# Side-chain changes in a nanobody against a Spirochaetota MIP18 family-like protein

Target, a MIP18 family-like domain-containing protein from Spirochaetota (possibly a single domain of it): MDPEIKRRIDAALSRVKEPQSELPIVDLGLIHNINVNEIEKRIRLVLGIGTWRFQCPACSAINGVLKESITRRLREEFQAEFPDFAIEIE

Starting nanobody: QVQLQESGGGLVQAGGSLRLSCAASGRTFSTRSVGWYRQAPGKEREFVATILNDGRTAYADSVKGRFTISRDNAKNTVYLQMNSLKPEDTAVYYCAAWKPFSVGGDDDINGLKVYWGQGTQVTVSS

Computed backbone of the complex, before any changes:
Amino acid sequence: MDPEIKRRIDAALSRVKEPQSELPIVDLGLIHNINVNEIEKRIRLVLGIGTWRFQCPACSAINGVLKESITRRLREEFQAEFPDFAIEIE
Amino acid sequence: QVQLQESGGGLVQAGGSLRLSCAASGRTFSTRSVGWYRQAPGKEREFVATILNDGRTAYADSVKGRFTISRDNAKNTVYLQMNSLKPEDTAVYYCAAWKPFSVGGDDDINGLKVYWGQGTQVTVSS
Repeated sequence: MDPEIKRRIDAALSRVKEPQSELPIVDLGLIHNINVNEIEKRIRLVLGIGTWRFQCPACSAINGVLKESITRRLREEFQAEFPDFAIEIE
Repeated sequence: QVQLQESGGGLVQAGGSLRLSCAASGRTFSTRSVGWYRQAPGKEREFVATILNDGRTAYADSVKGRFTISRDNAKNTVYLQMNSLKPEDTAVYYCAAWKPFSVGGDDDINGLKVYWGQGTQVTVSS
């Protein structure tokens, strides 16, 4: 991976925080994986384990709002850093 | 490699207290975040508390004010002090450890690697 792309990804990630705790999402285990395709100009982020969430059937509405907030912040930061890349978040 | 072992679980009456321990062998906790998670029968595993490598903490709303996570890096151990226990706290409690996420460049690590313990049962009777 191009060291400059790595630096920009890590910087973008550092600016995204979990909204209730204000802790960086990279430290909370909320990012499972990031796949970068430099040729096709695509970045795919997979959110995952360690999630600070109420992911139970009774909690879905609150969890959905928190997941949407983090996804929106991630998309904002990555689109600003990589305006020519397709950003996929799952 | 990091191997994690929980201890301190048991049976306790509502209103009581327990202290769980998560001890690491192999590598140290000092560079890792550590979290506690729990799974009740028929439910998904849920987050309880985490402590970052710099000592900052976060808690699930259901345990705030009742549970305290702490770390002792000299003993390579993380604790979960559980006070004012309720029957709904009944679960198997797991500890987990991970490094802060950083994207690619290290051929040995391409994604988040989480190490899990085997779990310890906590049962809170009414």

The site combined hydrophobic target residues, including Ile9, Leu13, Val26, Ile31 and Ile34, with charged Lys6, Asp10 and Asp27. The binder's CDR3 covered most of it, while CDR1 and CDR2 met the area around target Leu23 and Asp27. Numbering is sequential along each chain rather than by an antibody scheme.

All structures and outcomes here came from computation, with nothing measured at the bench. Each variant was built on the incumbent, the best design up to that point, and its changes carried forward only if it replaced that design.

## p.Leu52Met and p.Thr57Val

In CDR2, Leu52 rested against target Leu23 and Asp27, and Thr57 grazed Leu23. The variant was predicted to bind far less tightly than the incumbent. It yielded no reliable pose, so contacts could not show which change was responsible.

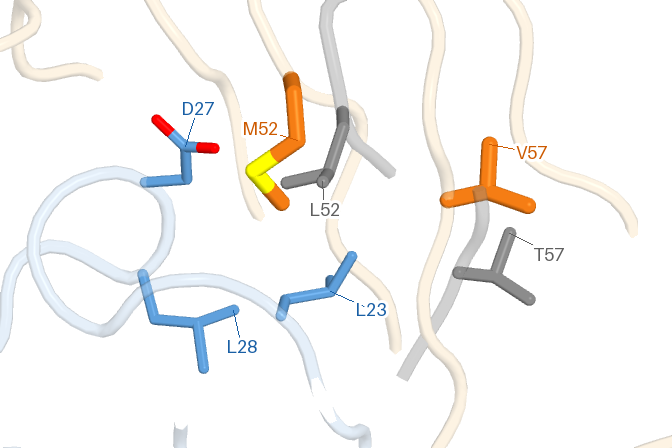
The p.Leu52Met and p.Thr57Val changes near target Leu23, Asp27 and Leu28, with old side chains gray, new ones orange and target residues blue. Here and below, any dashes link polar atoms that lie close in one sampled model; the discussion ignores those that don't recur across predictions.

## p.Tyr59Met and p.Asn110Gly

Tyr59 in CDR2 had no consistent target contact, and Asn110 in CDR3 only brushed target Asn33. Together the changes helped predicted binding, and this variant became the incumbent. Met59 and Gly110 engaged the target no more than their predecessors, leaving the gain unexplained. Glycine may have allowed a more favorable loop shape, but neither change was tested alone.

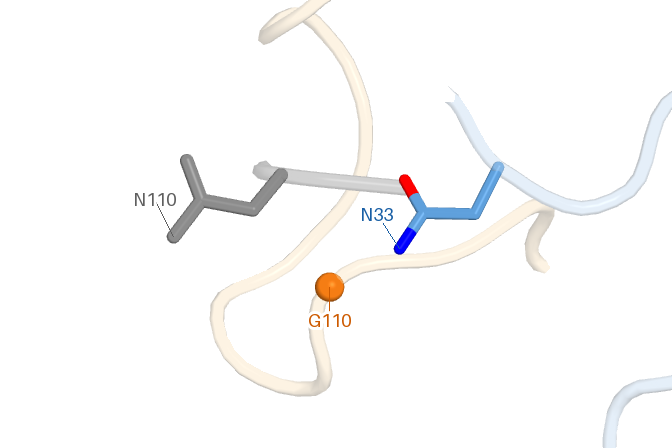
The p.Asn110Gly change beside target Asn33.

## p.Trp98Leu and p.Ile109Tyr

In CDR3, Trp98 hydrogen-bonded to the backbone of target Asp27 and lay against Leu28 and Gly29, while binder Ile109 had no regular partner. With both swapped, the nanobody ended up a much weaker predicted binder. It could not be placed with confidence. Leucine lacks both the broad ring and the NH donor of tryptophan, a plausible cost, although Tyr109 may have contributed.

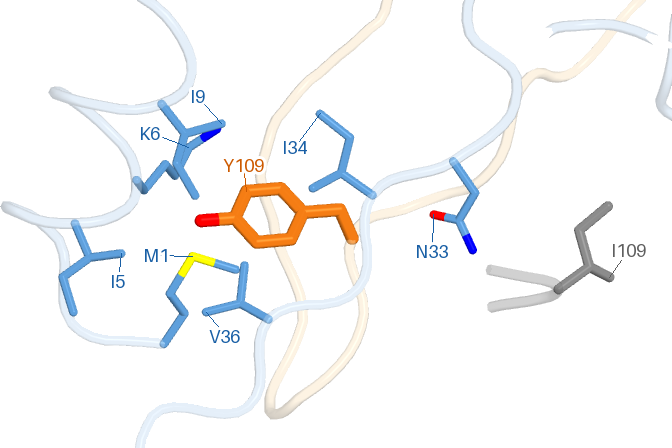
The p.Ile109Tyr change laid onto the earlier pose, with target residues including Met1, Ile9, Asn33 and Ile34.

## p.Phe101Tyr and p.Gly111Trp

Phe101 in CDR3 nestled among target Leu13, Val26 and Ile31 through Ile34, with a backbone-to-backbone hydrogen bond to Val26. Gly111, in the same loop, skimmed target His32 and Asn33. This variant was expected to bind far less tightly than the incumbent.

The pose shifted. Tyr101 hydrogen-bonded to target Asp10 and kept its packing only with Leu13 and Val26, while Trp111 pressed on His32 and Asn33. Binder Ser33 and Ser102 lost their hydrogen bonds to the target. Either the added hydroxyl or the bulk at 111 could have displaced the loop.

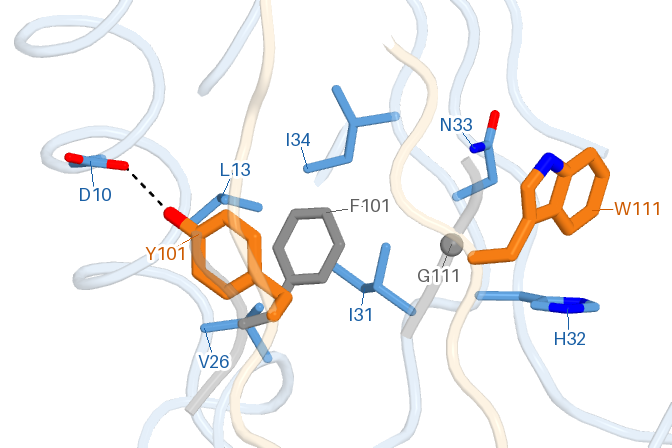
The p.Phe101Tyr and p.Gly111Trp changes with target Asp10, Leu13, Val26 and Ile31 through Ile34.

## p.Val103Pro and p.Lys113Tyr

Val103 in CDR3 contacted target Met1, Lys6, Ile9 and Ile34, and its backbone hydrogen-bonded to Lys6 and Asp10. Lys113, also in CDR3, made no lasting contact. The changes badly hurt computed binding, and no dependable pose emerged. Proline removes the backbone NH and restricts loop geometry, which may have disrupted those bonds, though Tyr113 could share the blame.

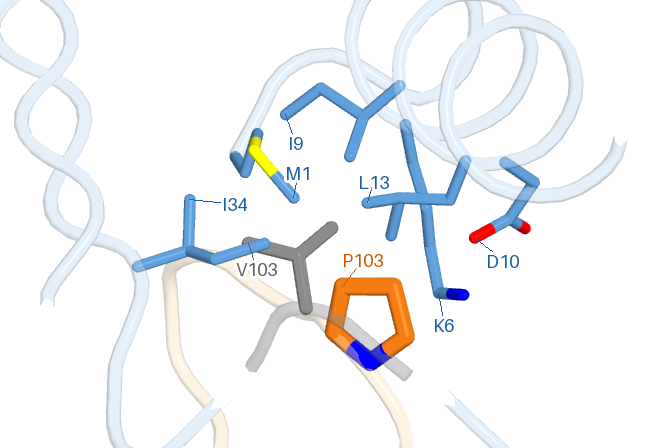
The p.Val103Pro change among target Met1, Lys6, Ile9, Asp10, Leu13 and Ile34.

## p.Gly111Asp

Gly111 of CDR3, in light contact with target His32 and Asn33, was changed alone. Swapping in aspartate left a far weaker predicted binder, with no trustworthy pose. The position may have lacked room for a side chain or needed glycine's backbone freedom, and either reading would also fit the Trp111 variant.

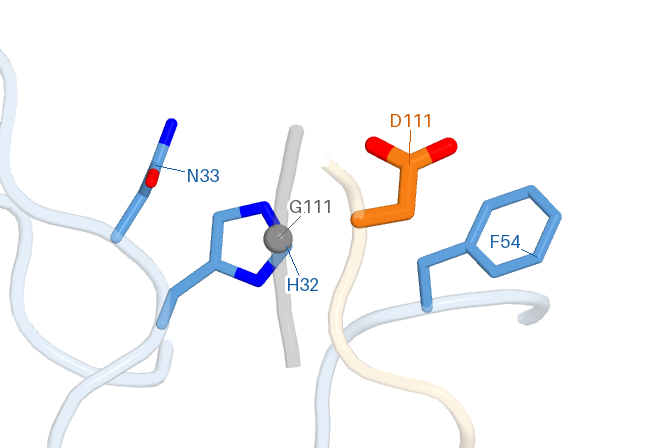
The p.Gly111Asp change laid onto the earlier pose, near target His32, Asn33 and Phe54.

## p.Ser33Lys and p.Val103Lys

Ser33 in CDR1 hydrogen-bonded to the backbone of target Asp27, and Val103 sat among target Met1, Lys6, Ile9 and Ile34. The variant was predicted to bind much less tightly than the incumbent. Its placement was uncertain. Lys103 would have brought a positive charge to a greasy patch beside target Lys6, a likely penalty that could not be separated from the effect of Lys33.

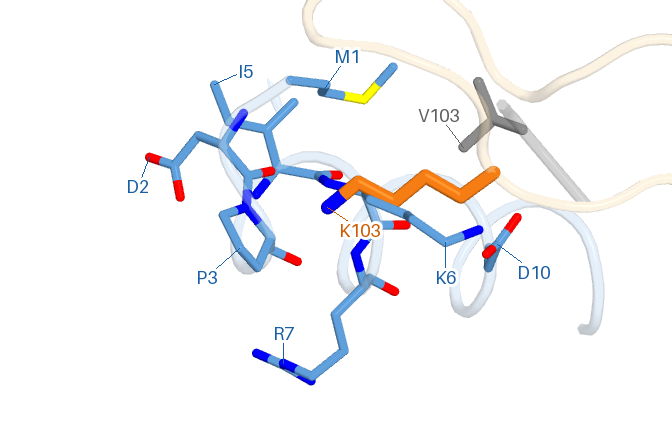
The p.Val103Lys change laid onto the earlier pose, with target residues including Met1, Lys6, Arg7 and Asp10.

## p.Ala58Met and p.Trp98Val

Ala58 in CDR2 lightly touched target Ser21 and Leu23, while Trp98 held the target's Asp27 to Gly29 stretch. These changes severely hurt modelled binding. No convincing pose was found, but as in the Leu98 variant, losing the indole ring was a reasonable suspect.

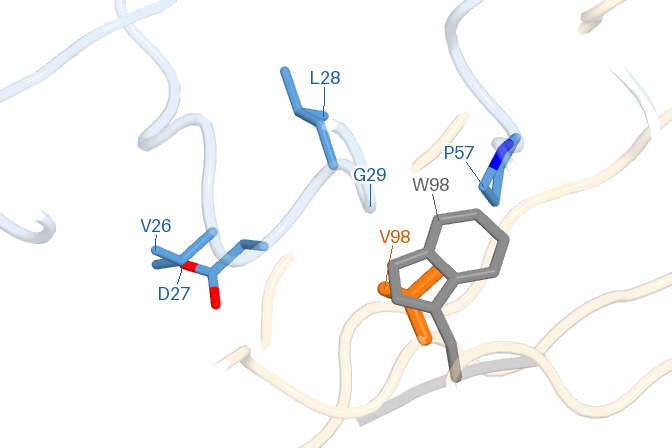
The p.Trp98Val change near target Val26 through Gly29 and Pro57.

## p.Leu52Ile and p.Ile109Asp

Leu52 in CDR2 leaned on target Leu23 and Asp27, and Ile109 in CDR3 had no stable contact. With these swaps the nanobody became a stronger predicted binder and the new incumbent.

Ile52 kept the same partners, and Asp109 found none. The new contacts were in the framework: Tyr37 packed against target Pro57 and hydrogen-bonded to its backbone, and the Phe47 backbone bonded to target Ser60. The binder may have settled more closely onto the target, through either change or both.

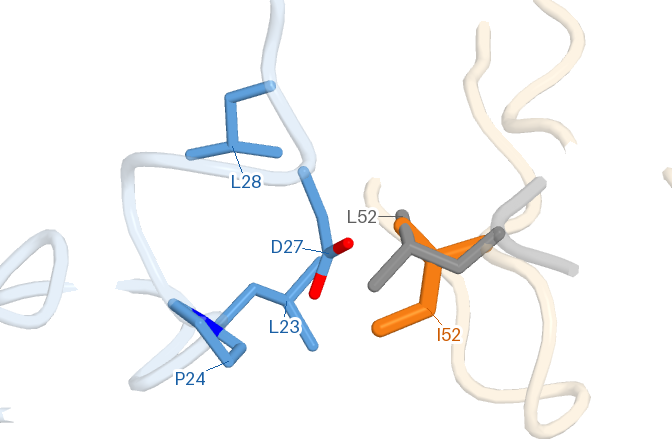
The p.Leu52Ile change beside target Leu23, Pro24, Asp27 and Leu28.

## p.Trp98Met

Trp98 now touched target Pro57 as well as Leu28 and Gly29, and still bonded to the Asp27 backbone. The methionine variant was expected to bind less tightly than the incumbent. Met98 reached only Leu28. This isolated change suggested that a flexible hydrophobic chain could not replace the indole's flat surface and hydrogen bond.

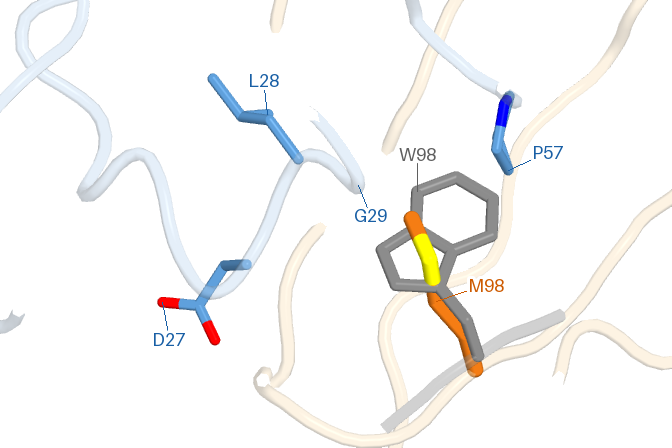
The p.Trp98Met change with target Asp27, Leu28, Gly29 and Pro57.

## p.Gly105Asp

Gly105 in CDR3 had no persistent contact with the target. The change helped predicted binding and was carried forward. Asp105 formed a salt bridge with target Lys6, which already hydrogen-bonded to binder Ser102 and Val103. Pairing that lysine with a negative charge probably accounted for the gain.

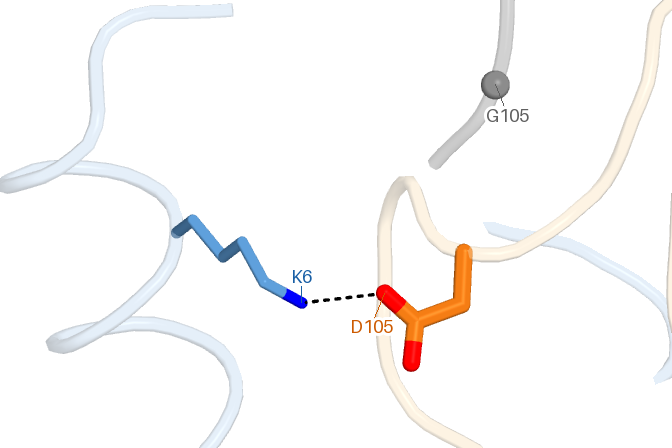
The p.Gly105Asp change and target Lys6, with the old binder laid onto the new pose.

## p.Phe101Leu and p.Leu112Phe

Phe101 touched target Leu13, Val26, Ile31, Asn33 and Ile34. Leu112, also in CDR3, lay against target Gly29, His32 and Trp52 and shared a backbone hydrogen bond with His32. Swapping both gave a much weaker binder in the prediction.

Leu101 contacted target Ile31 through Ile34 but lost Leu13 and Val26, and Phe112 lost Trp52 and the His32 bond. The Asp105 salt bridge also disappeared. Leucine was perhaps too small at 101, phenylalanine too bulky at 112, or both.

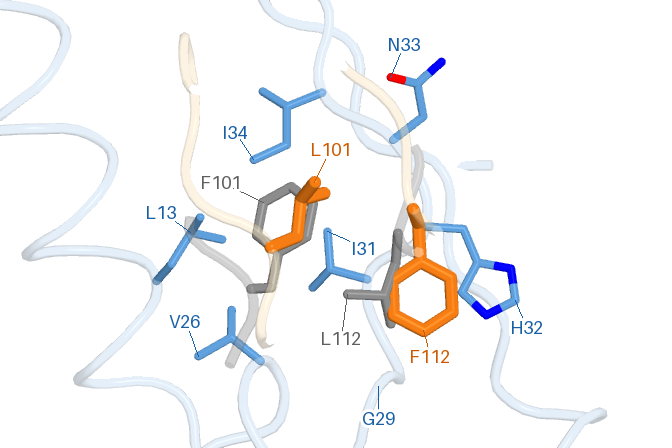
The p.Phe101Leu and p.Leu112Phe changes with target Leu13, Val26, Gly29 and Ile31 through Ile34.

## p.Leu112Ile

Here Leu112, which bridged target Gly29, His32 and Trp52, was changed alone. The variant was predicted to bind less tightly than the incumbent. Ile112 kept Gly29 and the backbone bond but no longer packed against His32 or Trp52. Binder Phe47, Val114 and Trp116 also lost contacts. Moving the branch closer to the backbone apparently spoiled the fit despite the identical composition.

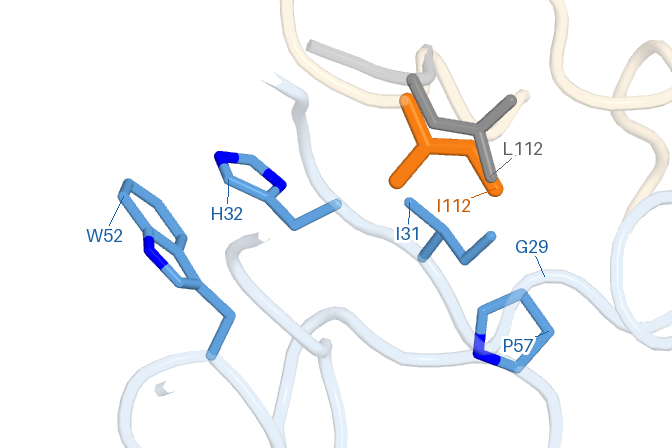
The p.Leu112Ile change among target Gly29, Ile31, His32, Trp52 and Pro57.

## p.Phe101Val and p.Asp106Ser

Within CDR3, Phe101 spanned the target patch from Leu13 and Val26 to Ile34, while Asp106 just reached target Asn33. The changes greatly hurt computed binding. Val101 touched only target Ile31, His32 and Ile34, and Ser106 had no steady partner. As with leucine, a smaller residue at 101 missed Leu13 and Val26, a likely cause although it was not isolated.

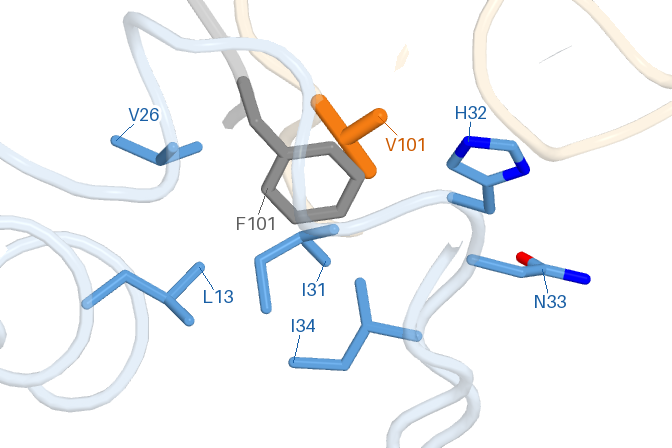
The p.Phe101Val change with target Leu13, Val26 and Ile31 through Ile34.

## p.Ser33Lys and p.Ser102Ala

Ser33 in CDR1 hydrogen-bonded to the target's Asp27 backbone, and Ser102 in CDR3 to its Lys6 and Asp10. With both replaced, the nanobody ended up a far weaker predicted binder.

Lys33 made a salt bridge with Asp27, but the hydrogen bonds of both serines were gone. Binder Ile52 also lost target Asp27, and Phe101 lost target Leu13. The new charge pair seemingly could not pay for those losses.

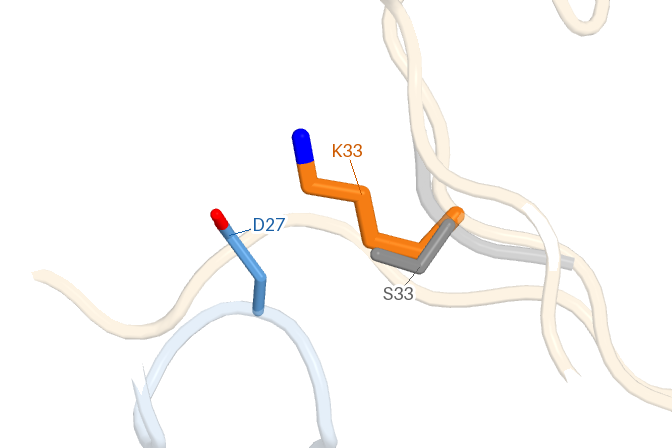
The p.Ser33Lys change beside target Asp27.

## p.Val103Ile and p.Leu112Ala

Val103 occupied the patch formed by target Met1, Lys6, Ile9 and Ile34, and Leu112 covered target Gly29, His32 and Trp52. This variant was expected to bind less tightly than the incumbent.

Ile103 retained all of valine's contacts, whereas Ala112 merely brushed His32. The pose moved, and the framework hydrogen bonds to target Pro57 and Ser60 were lost. That pattern pointed toward the truncation at 112 without proving isoleucine harmless.

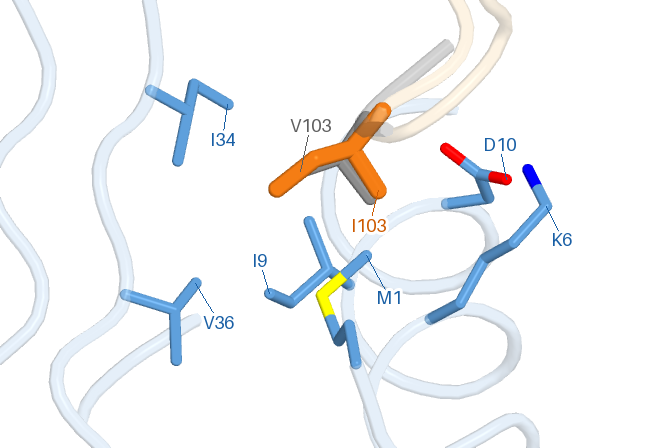
The p.Val103Ile change among target Met1, Lys6, Ile9, Asp10, Ile34 and Val36.

## p.Thr57Trp and p.Val103Glu

Thr57 in CDR2 grazed target Leu23, while Val103 supplied hydrophobic packing and backbone bonds to target Lys6 and Asp10. The changes sharply hurt predicted binding. Trp57 remained marginal. Glu103 kept target Met1 and Lys6 but lost Ile9, Ile34 and the backbone bonds, and binder Phe101 lost target Leu13. A carboxylate probably suited this nonpolar spot poorly, though Trp57 was not tested separately.

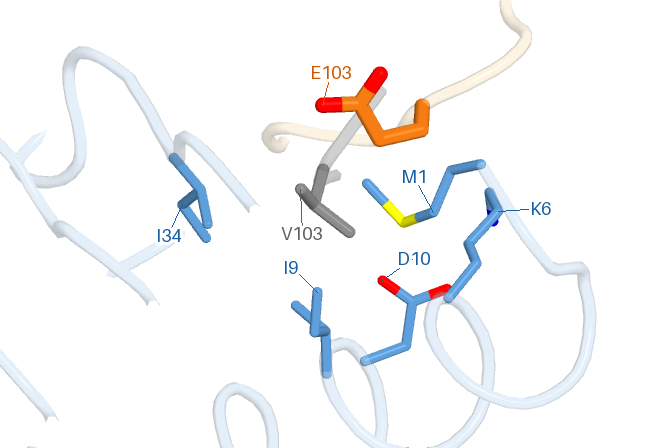
The p.Val103Glu change with target Met1, Lys6, Ile9, Asp10 and Ile34.

## p.Val103Leu

Val103, tucked against target Met1, Lys6, Ile9 and Ile34, was changed on its own. Swapping in leucine produced a much weaker predicted binder. Leu103 still touched Met1, Ile9 and Ile34 but lost the Lys6 packing and its backbone bonds. The Ser102 bond to target Asp10 and the Asp105 salt bridge went too. Since isoleucine had preserved the local contacts, branching at the beta carbon may have kept this backbone aligned.

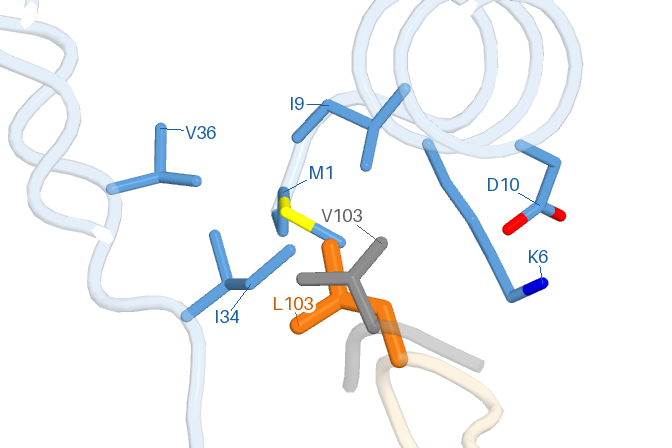
The p.Val103Leu change among target Met1, Lys6, Ile9, Asp10, Ile34 and Val36.

## The resulting design and what the target favors

The best design carried p.Leu52Ile, p.Tyr59Met, p.Gly105Asp, p.Ile109Asp and p.Asn110Gly. It had a confidently modelled interface and was predicted to bind far better than the start.

Its sequence: QVQLQESGGGLVQAGGSLRLSCAASGRTFSTRSVGWYRQAPGKEREFVATIINDGRTAMADSVKGRFTISRDNAKNTVYLQMNSLKPEDTAVYYCAAWKPFSVGDDDDDGGLKVYWGQGTQVTVSS

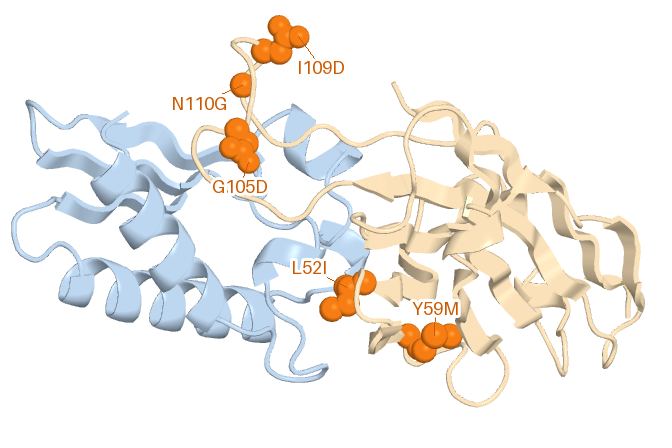
The whole final complex, with the target pale blue, the binder pale orange and side chains that differ from the start as orange spheres.

The predictions favored an interface carried by closely fitted CDR3 side chains: tryptophan at 98 for packing and a bond to the target's Asp27 backbone, phenylalanine at 101 to span the patch from Leu13 to Ile34, a beta-branched valine at 103 against Ile9, and leucine at 112 to reach His32 and Trp52. Around these, they favored small hydrogen-bonding serines at binder positions 33 and 102, glycine at 111, and an aspartate at 105 facing target Lys6. Binder Ile52 and framework Tyr37, Phe47 and Trp116 extended the contact surface.

They disfavored variants that shrank residues 98, 101 or 112, added a hydroxyl at 101, put charge or proline at 103, or gave 111 a side chain, although much of that evidence came from paired changes. Even leucine at 103 and isoleucine at 112 each lowered predicted binding, so at those positions hydrophobicity appeared insufficient without a matching shape.